Biochemist: The target is a protein annotated as a peroxiredoxin, from Candidatus Bathyarchaeota, possibly just one domain of it. The binder is a nanobody, numbered sequentially along its chain.

Target sequence: MGKKAFIINTASYERVAYALSIAATSAILGEKVSVLFGYGGILRLKKGYVDKIGEETDERLRKVLSGWVEKGGLLKISEIMRLIRSFGGKVYACPTAMALHDLTRDDLIDNVDDVRGLVSFLIEEAKDAVIIYV

Starting binder: QVQLVESGGGLVQPGGSLRLSCAASGFTFSESIMSWVRQAPGEGFEWVSSILPDGSTRDGDSAKGRFTTSRDDAKNTLYLQMSNLQPEDTGVYYCATVLYFGDILLRMSWGQGTQVTVSS

Computed backbone of the complex, before any changes:
């Protein structure tokens, strides 16, 4: 059974949503999946921001993506993360990213499995994994 | 619209067997990946198995050697044959599917779950 480790450093809605869709599909197919949110990606774990489509997202895509999400044609980032975790995937917040954005654990959504630094993530979660950087 | 209804749970003694069923409607069952997920009391969700449209299965560590997942596309029904059940298999078993539009995730649907209790 395969193993995938995702490192998400962007907050761009469409890039994060698609990366998480790969993670979710991999988990449904029985792969071990771990997702680390670092740098700008940490914003997708921030309460009130997870599903926001704003300035972090390419200007040309904002209305298109918002329209599709409002119609129920695209699953929200928060919903994709719940799917990943329901199939045994793990979601981690990078503590350096939290510090850069002045975030504490209480500022993050409850659906974060742990705070995990890059070294620990590479040693444990990414060991022998296909690594996907976004 | 999408409906998933699990059944077949119950109380069994250790070493016993159960067959769970999931009646599906509201989507193209034959083209969907179907999954079993369980939740023990006070625990998070644990992936049990998935079955692809071609009938091939993916089994979690808890299912290997003891559980067999199958599908009947003519009846829109997913099955989980469980054998040699142990107390740690106690929990609520959910049927789940994920619907796609092309390569894009549209939604995930769950059933209400069926309780499996393994005790003397």
């Amino acid at each position: 059974m395969g193993k995938k480790a995702f490192i998400i450093n962007t907050a761009s809605y469409e890039r994060v949503a698609y990366a998480l869709s790969i993670a979710a599909t991999s988990a449904i197919l029985g792969e071990k999946v771990s997702v680390l949110f670092g740098y700008g990606g940490i914003l997708r774990l921030k309460k009130g921001y997870v599903d926001k489509i704003g300035e972090e997202t390419d200007e040309r895509l904002r209305k298109v993506l918002s329209g599709w999400v409002e119609k129920g044609g695209l699953l929200k980032i928060s919903e994709i993360m719940r799917l990943i975790r329901s199939f045994g995937g793990k979601v981690y917040a990078c503590p350096t990213a939290m510090a850069l954005h002045d975030l504490t654990r209480d500022d993050l959504i409850d659906n974060v499995d742990d705070v995990r630094g890059l070294v620990s993530f590479l040693i444990e979660e990414a060991k022998d994994a296909v690594i996907i950087y976004v | 619209q999408v409906q998933l209804v699990e059944s077949g749970g119950g109380l069994v003694q250790p070493g016993g067997s159960l067959r769970l069923s999931c009646a599906a409607s509201g989507f193209t069952f034959s083209e969907s990946i179907m999954s079993w997920v369980r939740q023990a009391p006070g625990e998070g969700f644990e992936w049990v198995s998935s079955i692809l449209p071609d009938g091939s299965t993916r089994d979690g560590d808890s299912a290997k050697g003891r559980f067999t997942t199958s599908r009947d596309d003519a009846k829109n029904t997913l099955y989980l044959q469980m054998s040699n059940l142990q107390p740690e298999d106690t929990g609520v078993y959910y049927c789940a599917t994920v619907l796609y539009f092309g390569d894009i995730l549209l939604r995930m649907s769950w059933g209400q779950g069926t309780q499996v209790t393994v005790s003397s």

What is the site like?

Structural biologist: It is largely helical, with flanking loops. The target's Ile28, Leu29, Leu83 and Phe87 offer hydrophobic surface, alongside the polar Ser21 and Thr25. All structures and outcomes here come from computation, not from measurement.

Biochemist: Is Ile104Tyr with Arg107Val, both in CDR3, an upgrade?

Structural biologist: No, it is predicted to be more of a sidegrade, so the start remains the current lead. Tyr104 keeps isoleucine's contact with the target's Leu74 and also reaches its Tyr18, while either residue at 107 only grazes the target's Leu75. The added aromatic contact brings no evident net gain.

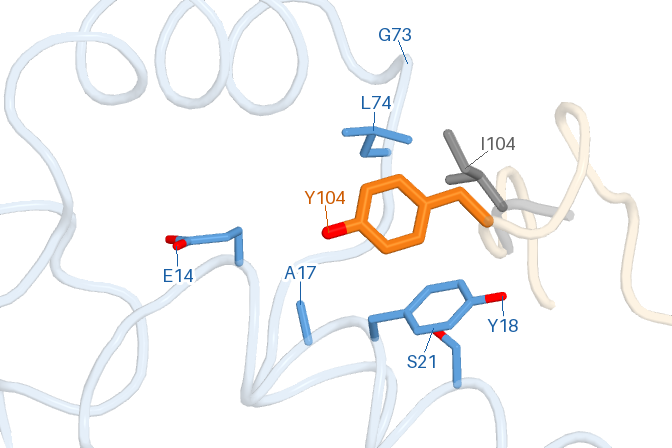
Ile104Tyr near the target's Tyr18 and Leu74, with the old side chain gray, the new one orange and target residues blue. Throughout, dashed lines are the polar contacts of just the one model drawn; a bond that most other predictions lack is treated as absent in the text.

Biochemist: What would you expect from Leu106Val and Met108Gly in CDR3?

Structural biologist: Expect stronger binding, probably; this design becomes the current lead. Both residues shrink and touch the target only lightly, giving up Leu106's packing against its Gly73 and Met108's against its Leu83 and Phe87. But the binder's Ala96 and Val98 now meet Phe87, and its Arg58 trades packing against the target's Leu29 for a hydrogen bond to that backbone. Less bulk may let the binder settle better, though neither substitution can be credited alone.

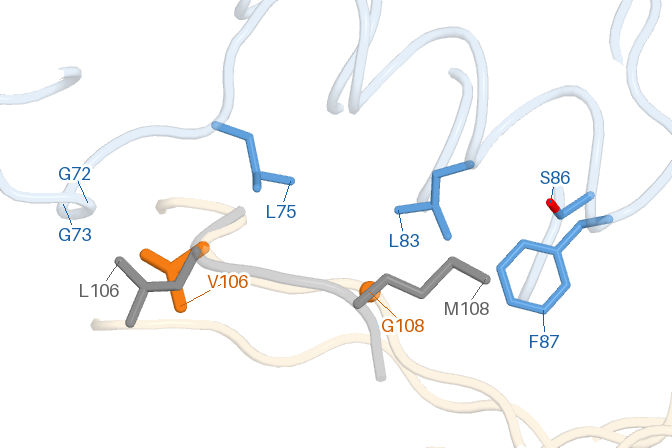
Leu106Val and Met108Gly near the target's Gly73, Leu75, Leu83 and Phe87.

Biochemist: Tighter or looser after Val98Ile and Arg107Lys, also in CDR3?

Structural biologist: Much looser, by prediction. Val98 lies against the target's Ile28, Leu83 and Phe87, whereas isoleucine here keeps only Ile28. Lys107, like arginine, just brushes the target's Leu75. The binder's Arg58 loses its hydrogen bond, and its Ile33 and Tyr100 lose packing, so the disturbance spreads widely.

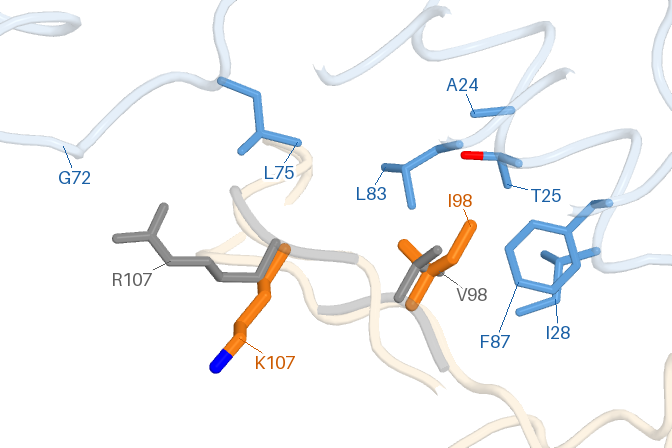
Val98Ile and Arg107Lys with the target's Ile28, Leu75, Leu83 and Phe87.

Biochemist: Does Asp54Asn in CDR2, together with Val106Leu, improve binding?

Structural biologist: No, it makes predicted binding far worse. Position 54 has no lasting contact either way, and the restored leucine only skims the target's Leu75. The binder loses Arg58's hydrogen bond, Val98's contact with the target's Phe87 and Ile104's with its Leu74. Perhaps the longer side chain displaces CDR3 in this background.

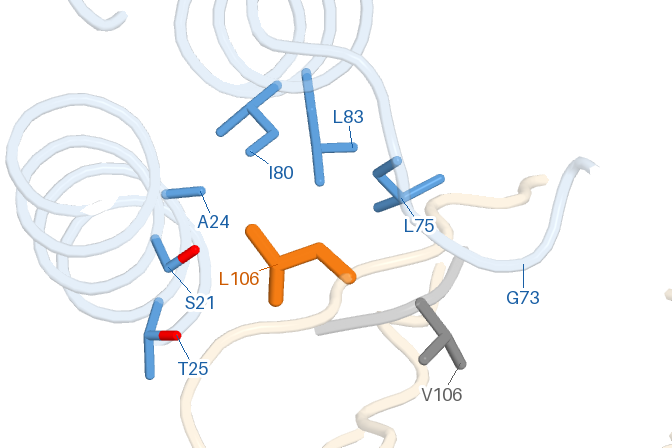
Val106Leu beside the target's Gly73 and Leu75.

Biochemist: Were the binder to carry Thr97Pro and Gly108Asn in CDR3, how would it fare?

Structural biologist: Likely far worse than the current lead, and it docks differently. Position 108 moves from the target's Leu75 and Leu83 to the fringe of its Trp68, Gly72 and Gly73. Neither residue at 97 makes steady contact, but proline restricts the backbone and replacing glycine costs flexibility, so either could reshape the loop.

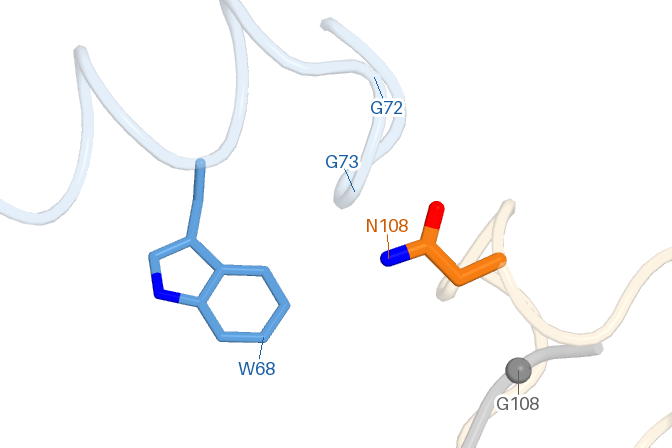
Gly108Asn near the target's Trp68, Gly72 and Gly73, with the old binder laid onto the new pose.

Biochemist: Is Val98Met with Arg107Lys an upgrade?

Structural biologist: No, a large predicted downgrade. Methionine keeps valine's partners and adds the target's Ala24, while Lys107 stays peripheral. Yet the binder loses Arg58's hydrogen bond, Ile33's contact with the target's Ile28 and Leu105's with its Leu83. Both designs with Lys107 suffer, which casts suspicion on it, though its own contacts offer no explanation.

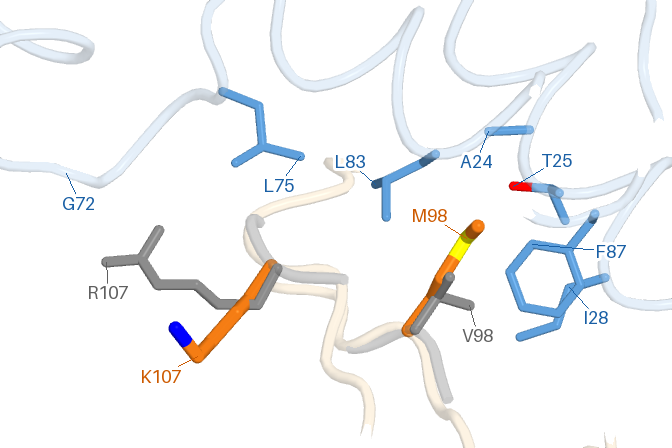
Val98Met and Arg107Lys with the target's Ala24, Ile28, Leu75, Leu83 and Phe87.

Biochemist: What would you expect from Leu105Pro plus Val106Leu in CDR3?

Structural biologist: Expect much weaker binding. Leu105 spans the target's Ser21, Leu75 and Leu83, and proline here retains only Ser21. Leu106 rests against the target's Gly73, which apparently cannot compensate. Restoring that leucine has again accompanied a large drop, so proline need not be the cause.

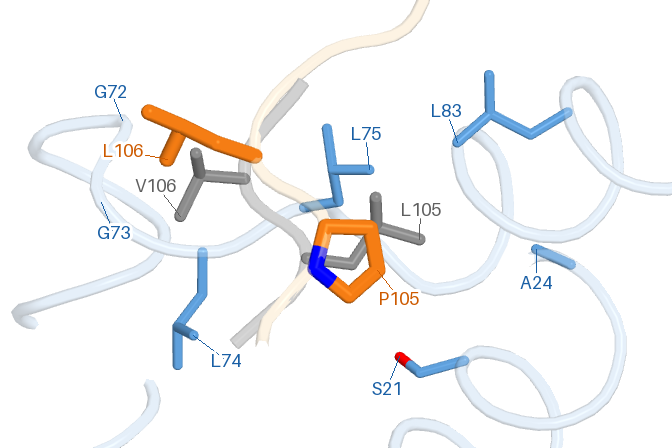
Leu105Pro and Val106Leu near the target's Ser21, Gly73, Leu75 and Leu83.

Biochemist: Tighter or looser with the CDR3 substitutions Tyr100Phe and Ile104Trp?

Structural biologist: Looser, in the model. Phe100 still lies against the target's Thr25 but lacks the hydroxyl that hydrogen-bonds to it, a plausible cost. Trp104 meets the target's Leu74 just as isoleucine does, and the binder's Leu105 loses its contact with the target's Leu83.

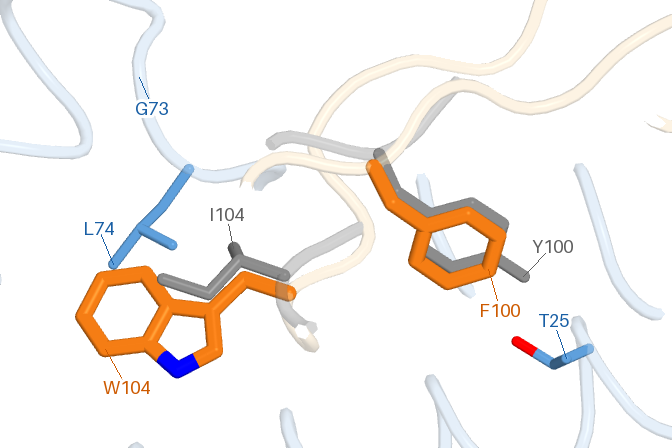
Tyr100Phe and Ile104Trp with the target's Thr25, Gly73 and Leu74.

Biochemist: Does Ser50Arg in CDR2, combined with Val98Glu, improve binding?

Structural biologist: No, predicted binding is far worse, and no reliable docking emerges. In the current lead, the small Ser50 hydrogen-bonds to the backbone of the target's Ile28, and Val98 sits among hydrophobic side chains. Arginine may be too large for the first spot, and glutamate would probably bury a charge in the second.

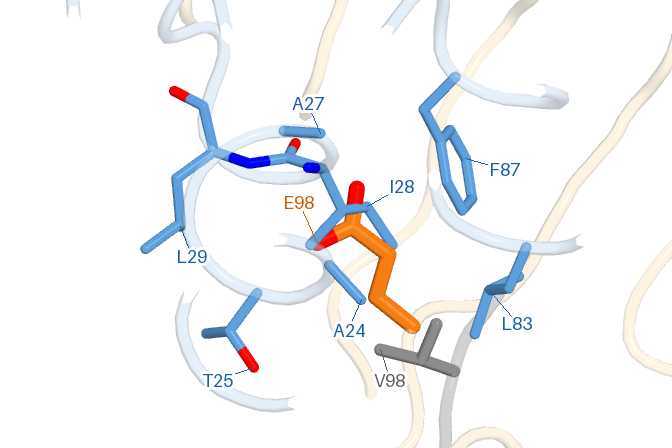
Val98Glu laid onto the earlier design's pose, near the target's Ile28, Leu83 and Phe87.

Biochemist: How would the binder fare with Ser35Glu in CDR1 and Asp59Ile in CDR2?

Structural biologist: Likely far worse than the current lead, again without a trustworthy pose. Ser35 lightly touches the target's Ile28 and Phe87, and Asp59 grazes its Met1. A larger, charged residue beside that hydrophobic pair seems the likelier problem, but that is an inference.

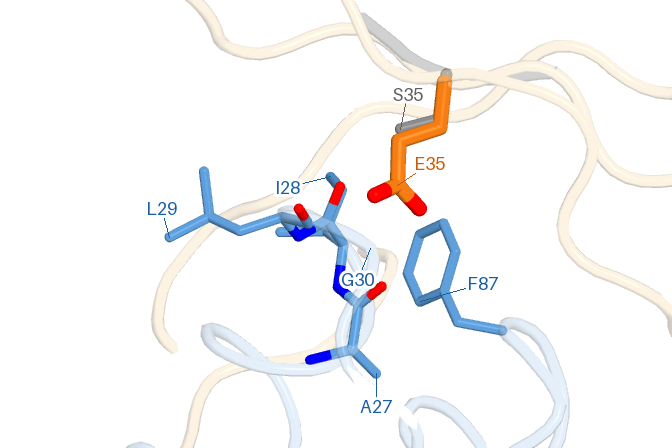
Ser35Glu laid onto the earlier design's pose, near the target's Ile28 and Phe87.

Biochemist: Is Phe101Arg with Leu105Pro, both in CDR3, an upgrade?

Structural biologist: Yes, a predicted upgrade, and it becomes the current lead. Phe101 has no steady partner, whereas arginine brushes the target's Trp68 and Gly73. Pro105 gives up the target's Leu83 but keeps its Ser21 and, this time, Leu75. Proline is evidently tolerated beside Val106, and arginine may suit an exposed position, though such light contacts hardly explain the gain.

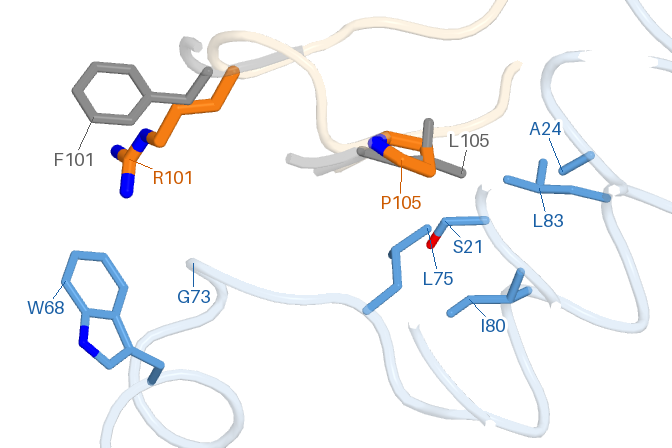
Phe101Arg and Leu105Pro near the target's Ser21, Trp68, Gly73 and Leu75.

Biochemist: What would you expect from Ile33Phe in CDR1 along with Tyr100Phe?

Structural biologist: Expect much weaker binding. Phe33 keeps the contact with the target's Ile28 and adds its Leu29, but Phe100 again forfeits the hydrogen bond to the target's Thr25. Both designs lacking that hydroxyl decline, suggesting it matters, although the ring at 33 could also crowd the interface.

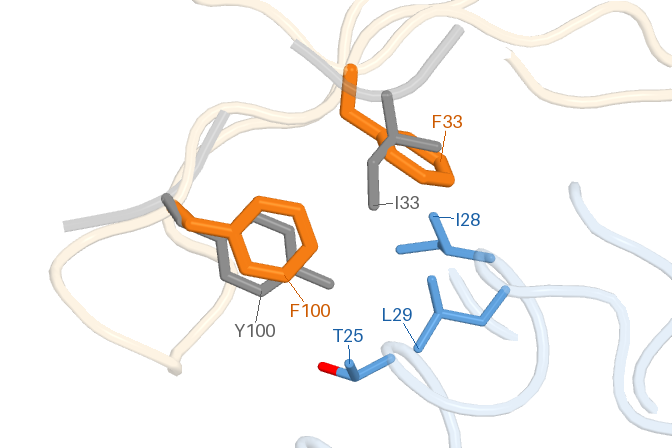
Ile33Phe and Tyr100Phe with the target's Thr25, Ile28 and Leu29.

Biochemist: Tighter or looser after Arg101Glu and Arg107Tyr?

Structural biologist: Looser, the prediction says. Glu101 loses arginine's light touch on the target's Trp68 and Gly73, and Tyr107 gets no more purchase on its Leu75 than arginine does. Removing positive charge from the loop might contribute, but the contacts say little.

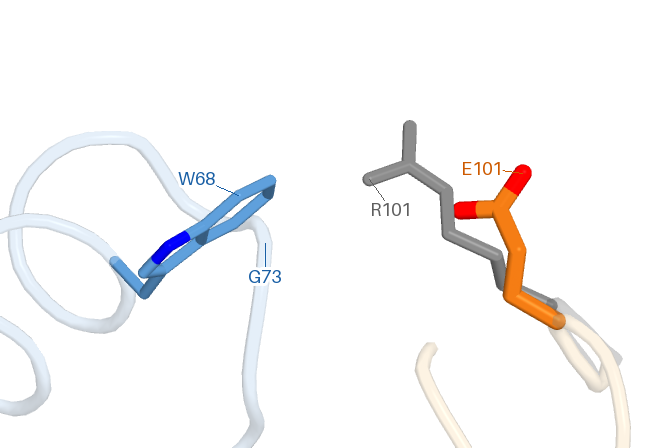
Arg101Glu near the target's Trp68 and Gly73.

Biochemist: Does Thr57Val in CDR2, paired with Val98Ile, improve binding?

Structural biologist: Yes, by prediction, and both carry forward into the current lead. Ile98 holds the target's Ile28, Leu83 and Phe87 and adds Ala24, while the binder's Ile33 and Arg58 gain packing against the target's Leu29. Position 57 makes no steady contact either way. Isoleucine's extra carbon plausibly fills the hydrophobic patch better, but its earlier showing beside Lys107 suggests that context matters.

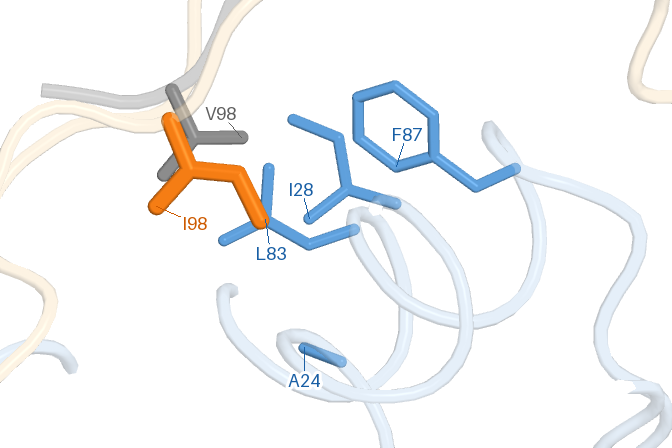
Val98Ile among the target's Ala24, Ile28, Leu83 and Phe87.

Biochemist: Were the binder to carry Thr97Trp and Arg101Gln, how would it fare?

Structural biologist: Likely far worse than the current lead. Thr97 now grazes the target's Ile28 and Phe87, whereas tryptophan finds no steady partner, and Gln101 keeps only a faint touch on its Gly73. The binder's Trp110 gains the target's Ser86 and Phe87, but the newly won packing against Ala24 and Leu29 disappears. The bulky ring may shift the binder's seating.

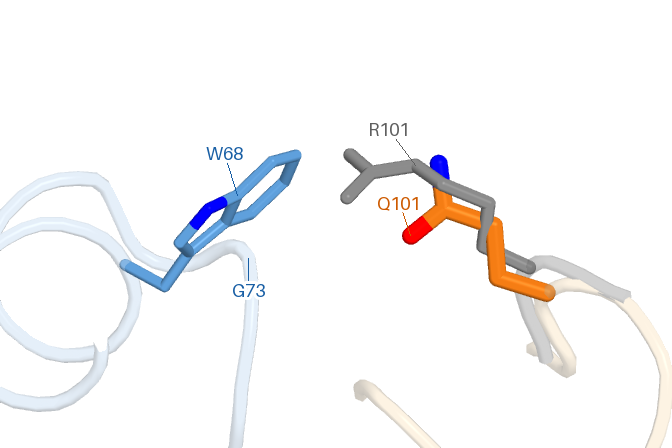
Arg101Gln near the target's Trp68 and Gly73.

Biochemist: Which design is best overall?

Structural biologist: The one combining Thr57Val, Val98Ile, Phe101Arg, Leu105Pro, Leu106Val and Met108Gly. It is predicted to bind far better than the start, with a confidently modelled interface.

Final binder: QVQLVESGGGLVQPGGSLRLSCAASGFTFSESIMSWVRQAPGEGFEWVSSILPDGSVRDGDSAKGRFTTSRDDAKNTLYLQMSNLQPEDTGVYYCATILYRGDIPVRGSWGQGTQVTVSS

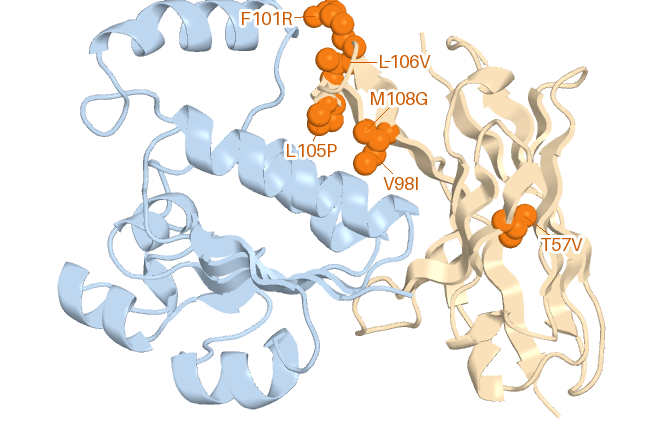
The whole final complex, with the target pale blue, the binder pale orange and side chains that differ from the start as orange spheres.

Biochemist: So what does this target want from a binder?

Structural biologist: The predictions favor hydrophobic cover over the target's Ile28, Leu29, Leu83 and Phe87, supplied by the binder's Ile33, Ala96 and Ile98 and its framework Val37, Trp47 and Trp110. They also favor hydrogen bonds from the binder's Ser50 and Arg58 to the backbone of the target's Ile28 and Leu29, and from Tyr100 to the target's Thr25. CDR3 does best with compact residues at 105, 106 and 108 and arginines at 101 and 107.

Since substitutions come in pairs, individual blame is tentative. Still, the predictions argue against charge at binder positions 35 and 98, bulk at 50, proline or tryptophan at 97, lysine at 107, leucine at 106 alongside Gly108, and losing the hydroxyl of Tyr100.